Redesigning an antibody Fv against a Nitrospira MazG protein

The target is the NTP pyrophosphohydrolase MazG putative catalytic core domain-containing protein from Nitrospira.

Target sequence: MDANELSVVRGLINEAGRWHRESIAAHERGDDVGFNHAQEMFLRFGERINEMLGMTPPNWDEVVRLSEELSSATPKSL

Starting Fv, numbered sequentially along each chain: VH: EVQLQQSGAELVKPGASVKLSCTSSGFTSTSKYVQWVKQRPEEGLEWIGRINTNNGNTKYDPKFQGKATITVDTSSNTAYLQLNSLTSEDTALYYCTRGKYYQLFVMHYWGQGTLVTVSA VL: DIQMTQSPASLSASVGETVTITCRASGNIGKFFSWFQQKQGKSPQLLVYSAYYLADGVPSRFSGSGSGTQYSLKINSLQPEDFGTYYCQHYSGDLPTFGGGTKLEIK

Predicted complex (target, then binder):
Amino acid sequence: MDANELSVVRGLINEAGRWHRESIAAHERGDDVGFNHAQEMFLRFGERINEMLGMTPPNWDEVVRLSEELSSATPKSL
Amino acid sequence: EVQLQQSGAELVKPGASVKLSCTSSGFTSTSKYVQWVKQRPEEGLEWIGRINTNNGNTKYDPKFQGKATITVDTSSNTAYLQLNSLTSEDTALYYCTRGKYYQLFVMHYWGQGTLVTVSA
Amino acid sequence: DIQMTQSPASLSASVGETVTITCRASGNIGKFFSWFQQKQGKSPQLLVYSAYYLADGVPSRFSGSGSGTQYSLKINSLQPEDFGTYYCQHYSGDLPTFGGGTKLEIK
Repeated sequence: MDANELSVVRGLINEAGRWHRESIAAHERGDDVGFNHAQEMFLRFGERINEMLGMTPPNWDEVVRLSEELSSATPKSL
Repeated sequence: EVQLQQSGAELVKPGASVKLSCTSSGFTSTSKYVQWVKQRPEEGLEWIGRINTNNGNTKYDPKFQGKATITVDTSSNTAYLQLNSLTSEDTALYYCTRGKYYQLFVMHYWGQGTLVTVSA
Repeated sequence: DIQMTQSPASLSASVGETVTITCRASGNIGKFFSWFQQKQGKSPQLLVYSAYYLADGVPSRFSGSGSGTQYSLKINSLQPEDFGTYYCQHYSGDLPTFGGGTKLEIK
């Protein structure tokens, strides 16, 4: 994977993380429409990550591992 | 590997309360939510509710409002299901479940189940 | 509330056959849909999530399909270890519900 492709994947991972956090926030406020939208967006960015990494079928454990690697200053919750 | 270890079987009388436990171990990454599922003998699965293990916020199926109380002790990685005012309708297997980090409510991991038997 | 109508309630099939189990949702649930297998005396196990993706370790003879309100689980080349009860589930919004189950018996 070249430097340009790695930069795109990093951006996708950041977007997936953002939508994941938004889905939690929407759930906590009782916003079903916002929750479903945020989960849909999370899935779209995650699917693109799997595609760019050549993972068929999708490997969500690898997406999580990469997210933790890129976000080393802020550990993911259990 | 992730494991959800549940407390042992309970034999209780009508009108009593019981508190079941679900302890998580072996994490690489899991969602913040623990969910509980009921299965009566020879019947299907019913969702009871879930708890956010970081802040303690809960959501319940209206059928279990007042019957079930879900709590968490984050220091021990343990979630609890309390069942109140037990009747024969509460005789069931009770499972805890968790998802992976990016899939909040998908039930990837299941405990072994705790049998609660309500008998006079 | 979105209800799941699962069919058939029971099914007998021979080893090597292909079977299909269906679920219908009373409202649009998109991709927020799972299939589970429960063998007698065991906890349910996730087979399919997001309508299409196989859980870890699930053989490729299993496949999920559908969208909107209609969903199917297909089992190709049925094996003896596939008998048990299958449940569908939606998790769209705050109140997930399960289908009534399909008991699969191998002849």

Every structure and outcome below is a computed prediction, and none has been tested by experiment.

The first trial, heavy-chain Y102S in CDR-H3, is favored by the calculation. Tyrosine rests against target F42 and V64, whereas serine settles beside target W60 and D61 and hydrogen-bonds to D61 through both backbone and side chain. Heavy-chain K100 loses its salt bridge to target D61, while heavy-chain K59 gains one to target D32. A small hydroxyl side chain probably lets the loop engage the aspartate closely. This variant becomes the working design.

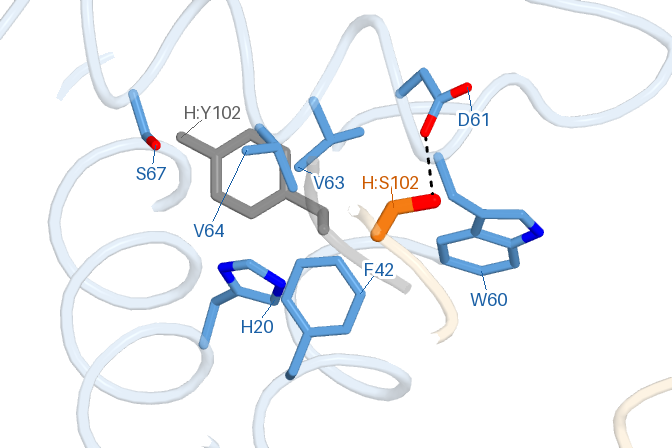
Heavy-chain Y102S near target F42, W60, D61 and V64, with the old side chain gray, the new one orange and target residues blue. Here and below, any dashes link polar atoms that lie close in one sampled model; a bond that most other predictions lack is treated as absent in the text.

Next, heavy-chain Y101V + heavy-chain L104Y + light-chain D94Y is also favored. Valine gives up side-chain contact with target H20 and I24 but keeps the backbone hydrogen bond to H20. Where leucine only grazed the target, heavy-chain Y104 lies against target H20, I24, F35 and Q39 and hydrogen-bonds to S23, Q39 and the I24 backbone. In CDR-L3, a ring resting on target D32 replaces a nearby negative charge. Better filling and less repulsion could both help, though the trial cannot separate them. All three replacements are kept.

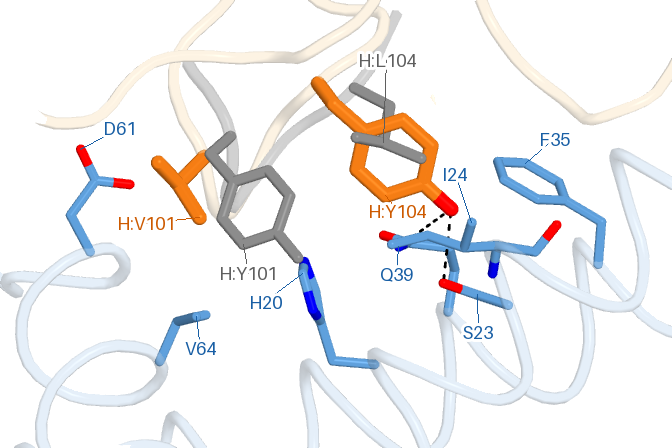
Heavy-chain L104Y and Y101V among target H20, S23, I24, F35, Q39 and V64.

In the third trial, the calculation strongly disfavors heavy-chain R50Y + light-chain Y94S. The new CDR-H2 tyrosine keeps contact with target H27 and adds a hydrogen bond, but the serine hardly reaches target D32, and heavy-chain K59 loses its salt bridge there. Poorer coverage of that aspartate may contribute, although either replacement could be responsible. Neither is kept.

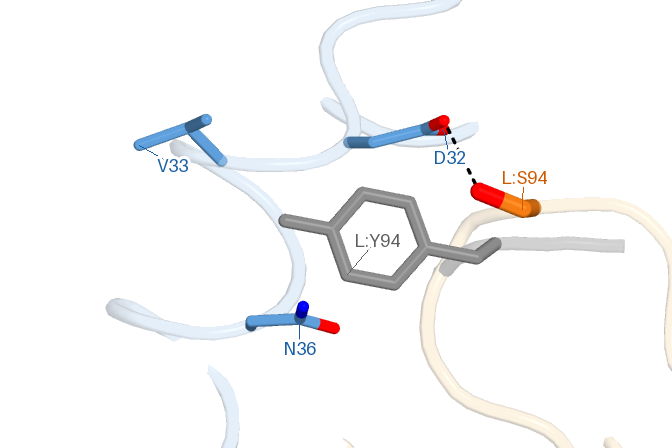
Light-chain Y94S beside target D32, V33 and N36.

Heavy-chain Y33S + heavy-chain S102Y + light-chain Y94N comes out about even. Serine in CDR-H1 abandons target H27 and E28, and the restored tyrosine trades hydrogen bonds to target D61 for broader contact that includes H20 and V64. Meanwhile, the asparagine hydrogen-bonds to target H27 and D32. Gains may be offsetting losses, and the working design stays as it is.

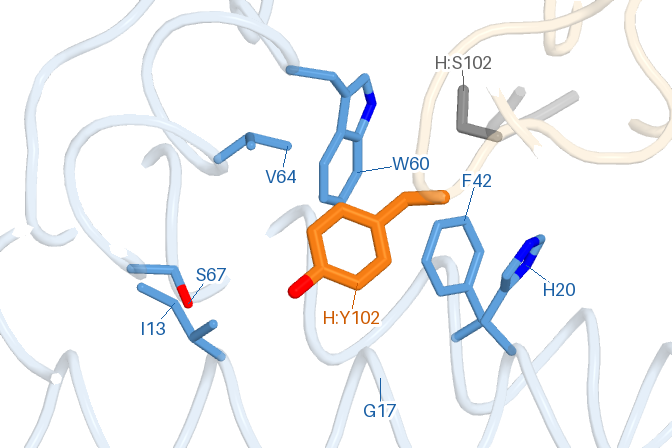
Heavy-chain S102Y among target G17, H20, F42, W60 and V64.

Light-chain F32Y, in CDR-L1, is disfavored by the calculation and dropped. The added hydroxyl bonds to the backbone of target E40, but the ring leaves target N36, and heavy-chain Y104 loses its hydrogen bond to target Q39. The new bond apparently does not repay the disturbance around it.

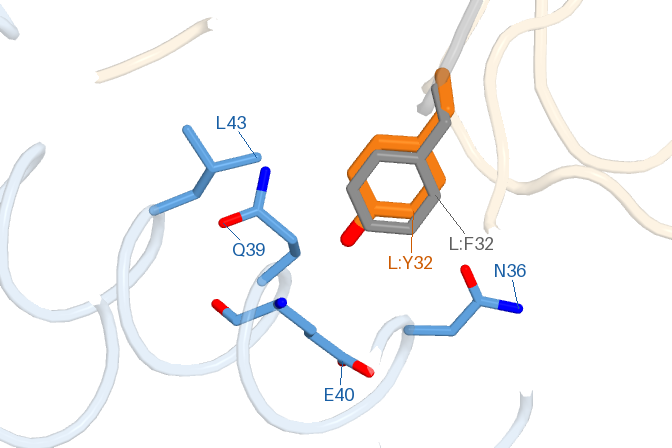
Light-chain F32Y beside target N36, Q39, E40 and L43.

The sixth trial, heavy-chain S102Y alone, is strongly disfavored. Tyrosine touches target H20, F42 and V64 but forfeits the serine's hydrogen bonds to D61, and the returning salt bridge from heavy-chain K100 does not compensate. This suggests that the companion replacements masked a cost in the fourth trial. Serine stays.

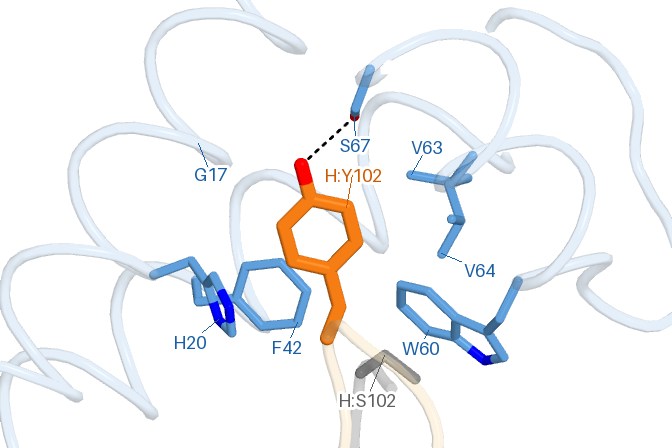
Heavy-chain S102Y near target H20, F42, W60 and V64.

Heavy-chain N57S, in CDR-H2, makes little difference and is not adopted. Both side chains hydrogen-bond to target E28, so either small polar residue seems adequate.

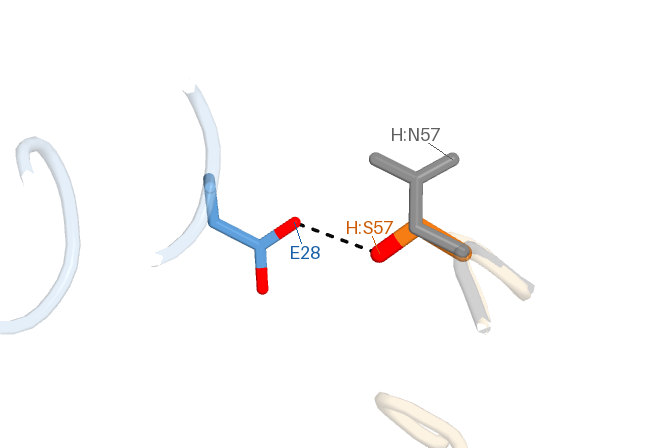
Heavy-chain N57S beside target E28.

The calculation strongly disfavors heavy-chain N55F + light-chain G93L. Beforehand, the asparagine hydrogen-bonds to target E28 and the glycine backbone to target N36. The variant cannot be placed reliably on the target, so no new contacts explain the result. A lost polar bond or crowding at the glycine is plausible. Both replacements are discarded.

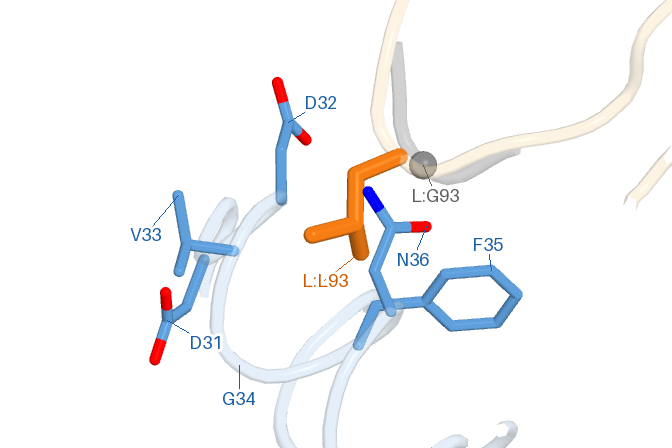
Light-chain G93L, overlaid on the earlier design's pose, near target D32, F35 and N36.

Heavy-chain S102H is strongly disfavored too, again without a dependable model of the complex. Histidine may be too bulky for the spot that serine occupies against target F42, W60 and D61. The working design is unchanged.

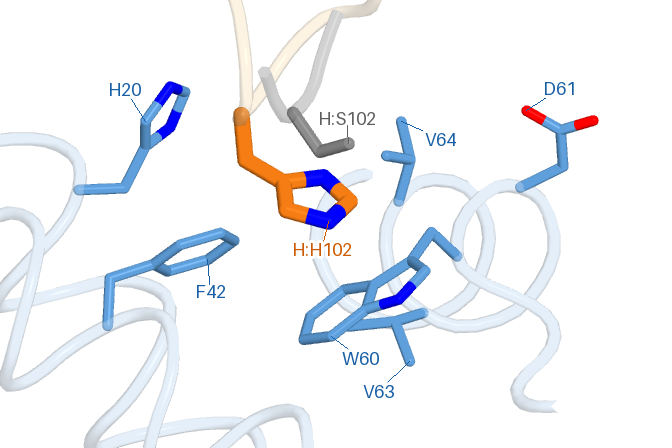
Heavy-chain S102H among target H20, F42, W60 and D61.

In the tenth trial, heavy-chain F105L in CDR-H3 is favored by the calculation and carried forward. Leucine meets target H27 and F35 just as phenylalanine does, so the direct contacts do not explain the gain. Nearby, hydrogen bonds form from heavy-chain R50 to target H27 and from the heavy-chain S102 backbone to target H20, while the heavy-chain K59 salt bridge disappears. The smaller hydrophobic side chain may let its neighbors settle better.

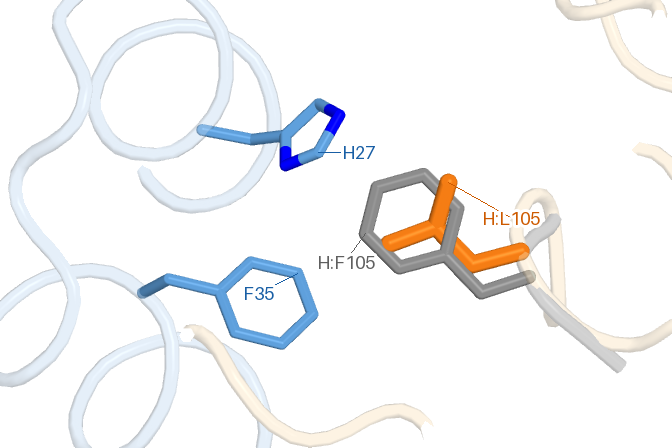
Heavy-chain F105L beside target H27 and F35.

The calculation also favors heavy-chain R50E + heavy-chain Q103N. Glutamate retains a hydrogen bond to target H27 without lying against it as arginine does, and heavy-chain K59 now contacts that histidine and bonds to its backbone. Removing a positive charge may help the lysine approach. Heavy-chain position 103 only skims the target before and after, but its share cannot be isolated. Both replacements enter the working design.

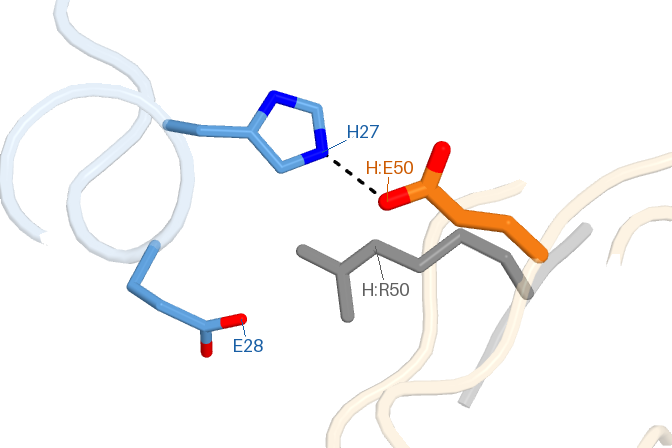
Heavy-chain R50E near target H27 and E28.

Heavy-chain N54G leaves the prediction essentially unchanged and is set aside. Neither residue makes lasting contact with the target from this part of CDR-H2.

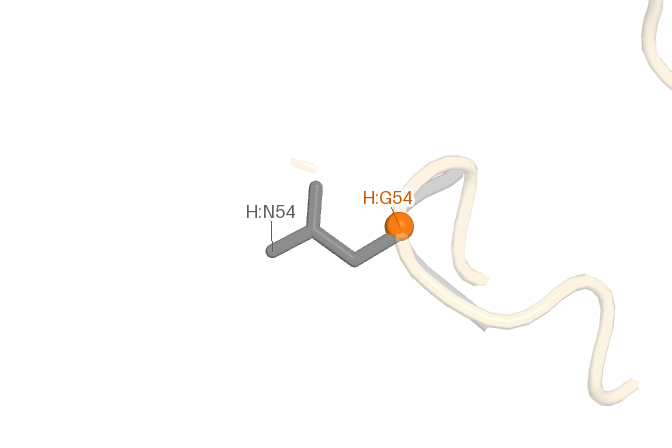
Heavy-chain N54G, with no target residue near enough to draw.

Light-chain F32L + light-chain Y53H is neither favored nor disfavored. Leucine retains target N36 and Q39 while exchanging E40 for F35. In CDR-L2, histidine stays against target P58 and W60 but loses the hydrogen bond to E47, which light-chain Y52 takes up. Light-chain Y49 also loses its bond to target W60. These exchanges seem to balance, and neither replacement is kept.

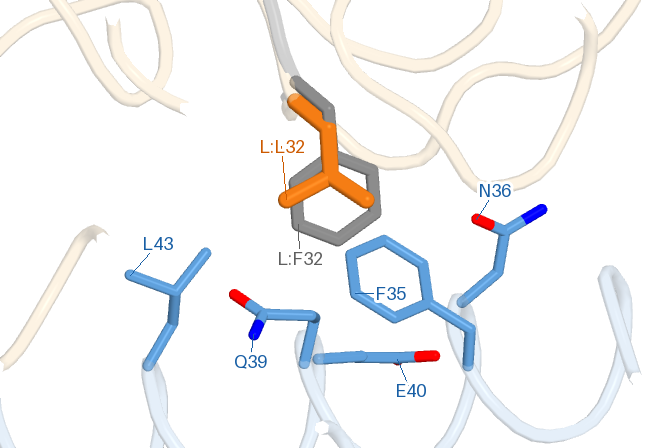
Light-chain F32L beside target F35, N36, Q39 and E40.

Light-chain Y91H, in CDR-L3, is also neutral and is not retained. Either ring merely brushes target F35, so there is probably little to gain or lose.

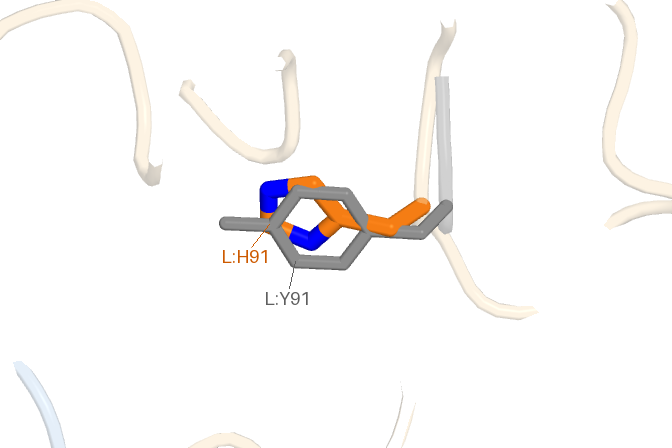
Light-chain Y91H, with no target residue within drawing range.

Heavy-chain S102N + light-chain S50Y is strongly disfavored by the calculation. The tyrosine gains a hydrogen bond to target Q39 and firmer contact with L43, but the asparagine loses the serine's bonds to target H20 and D61. Earlier trials make the loss of heavy-chain S102 the likelier cause, without clearing the tyrosine. Both are dropped.

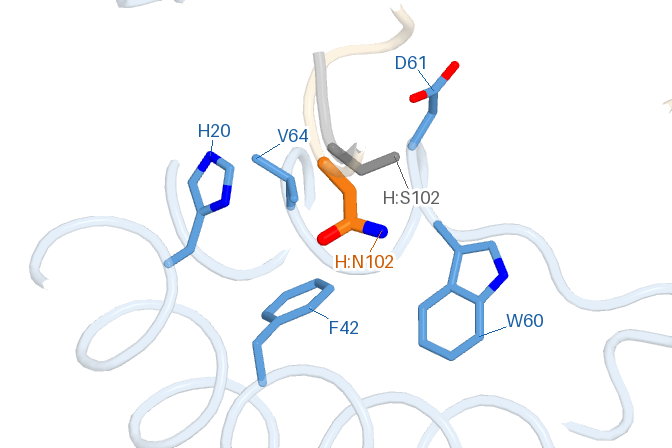
Heavy-chain S102N among target H20, F42, W60, D61 and V64.

Heavy-chain V101E comes out level with the working design and is not adopted. Glutamate preserves the backbone bond to target H20 and contact with V64, though it loses the bond to target D61 and approaches the like charge of E68. This position appears tolerant of different side chains.

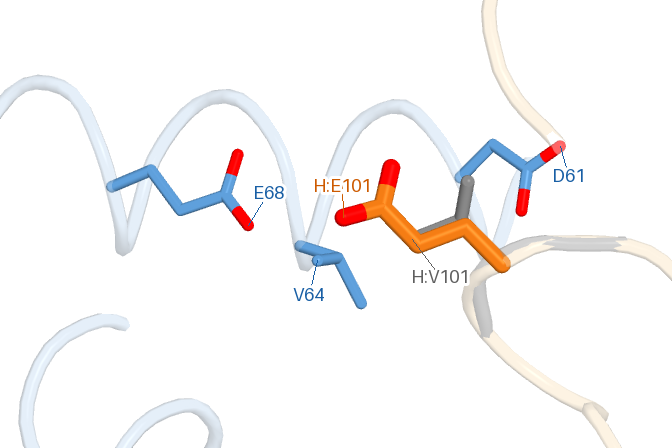
Heavy-chain V101E near target D61, V64 and E68.

The best design overall comes from the eleventh trial and is strongly favored over the start, with a confidently predicted interface. It carries heavy-chain R50E + Y101V + Y102S + Q103N + L104Y + F105L and light-chain D94Y.

Final sequence: VH: EVQLQQSGAELVKPGASVKLSCTSSGFTSTSKYVQWVKQRPEEGLEWIGEINTNNGNTKYDPKFQGKATITVDTSSNTAYLQLNSLTSEDTALYYCTRGKVSNYLVMHYWGQGTLVTVSA VL: DIQMTQSPASLSASVGETVTITCRASGNIGKFFSWFQQKQGKSPQLLVYSAYYLADGVPSRFSGSGSGTQYSLKINSLQPEDFGTYYCQHYSGYLPTFGGGTKLEIK

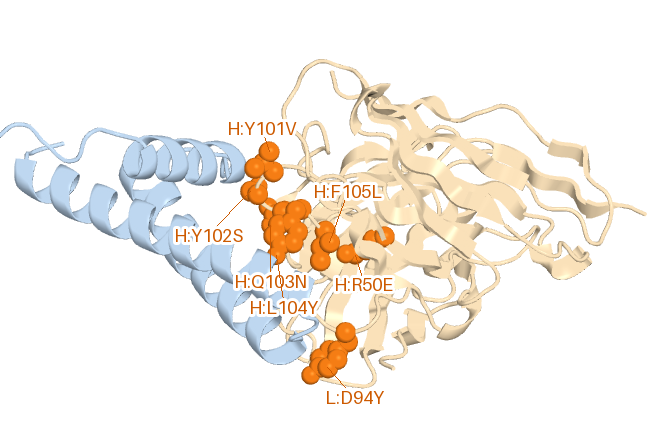
The whole final complex, with the target pale blue, the binder pale orange and side chains that differ from the start as orange spheres.

Against this target, the predictions favor an interface centered on heavy-chain CDR-H3. The clearest preferences are serine at 102, bonding to target H20 and D61, and leucine over phenylalanine at 105, against target H27 and F35. Heavy-chain Y104 beside target S23 and I24, heavy-chain E50 at target H27, and an uncharged light-chain Y94 at target D32 are favored within combinations. Polar heavy-chain residues 33, 52 and 57 bond to target E28, a nonpolar light-chain residue 32 covers target N36 and Q39, and light-chain Y49 and Y53 meet target W60. The predictions argue against larger residues at heavy-chain 102, tyrosine at light-chain 32, and the pairs heavy-chain N55F + light-chain G93L and heavy-chain R50Y + light-chain Y94S.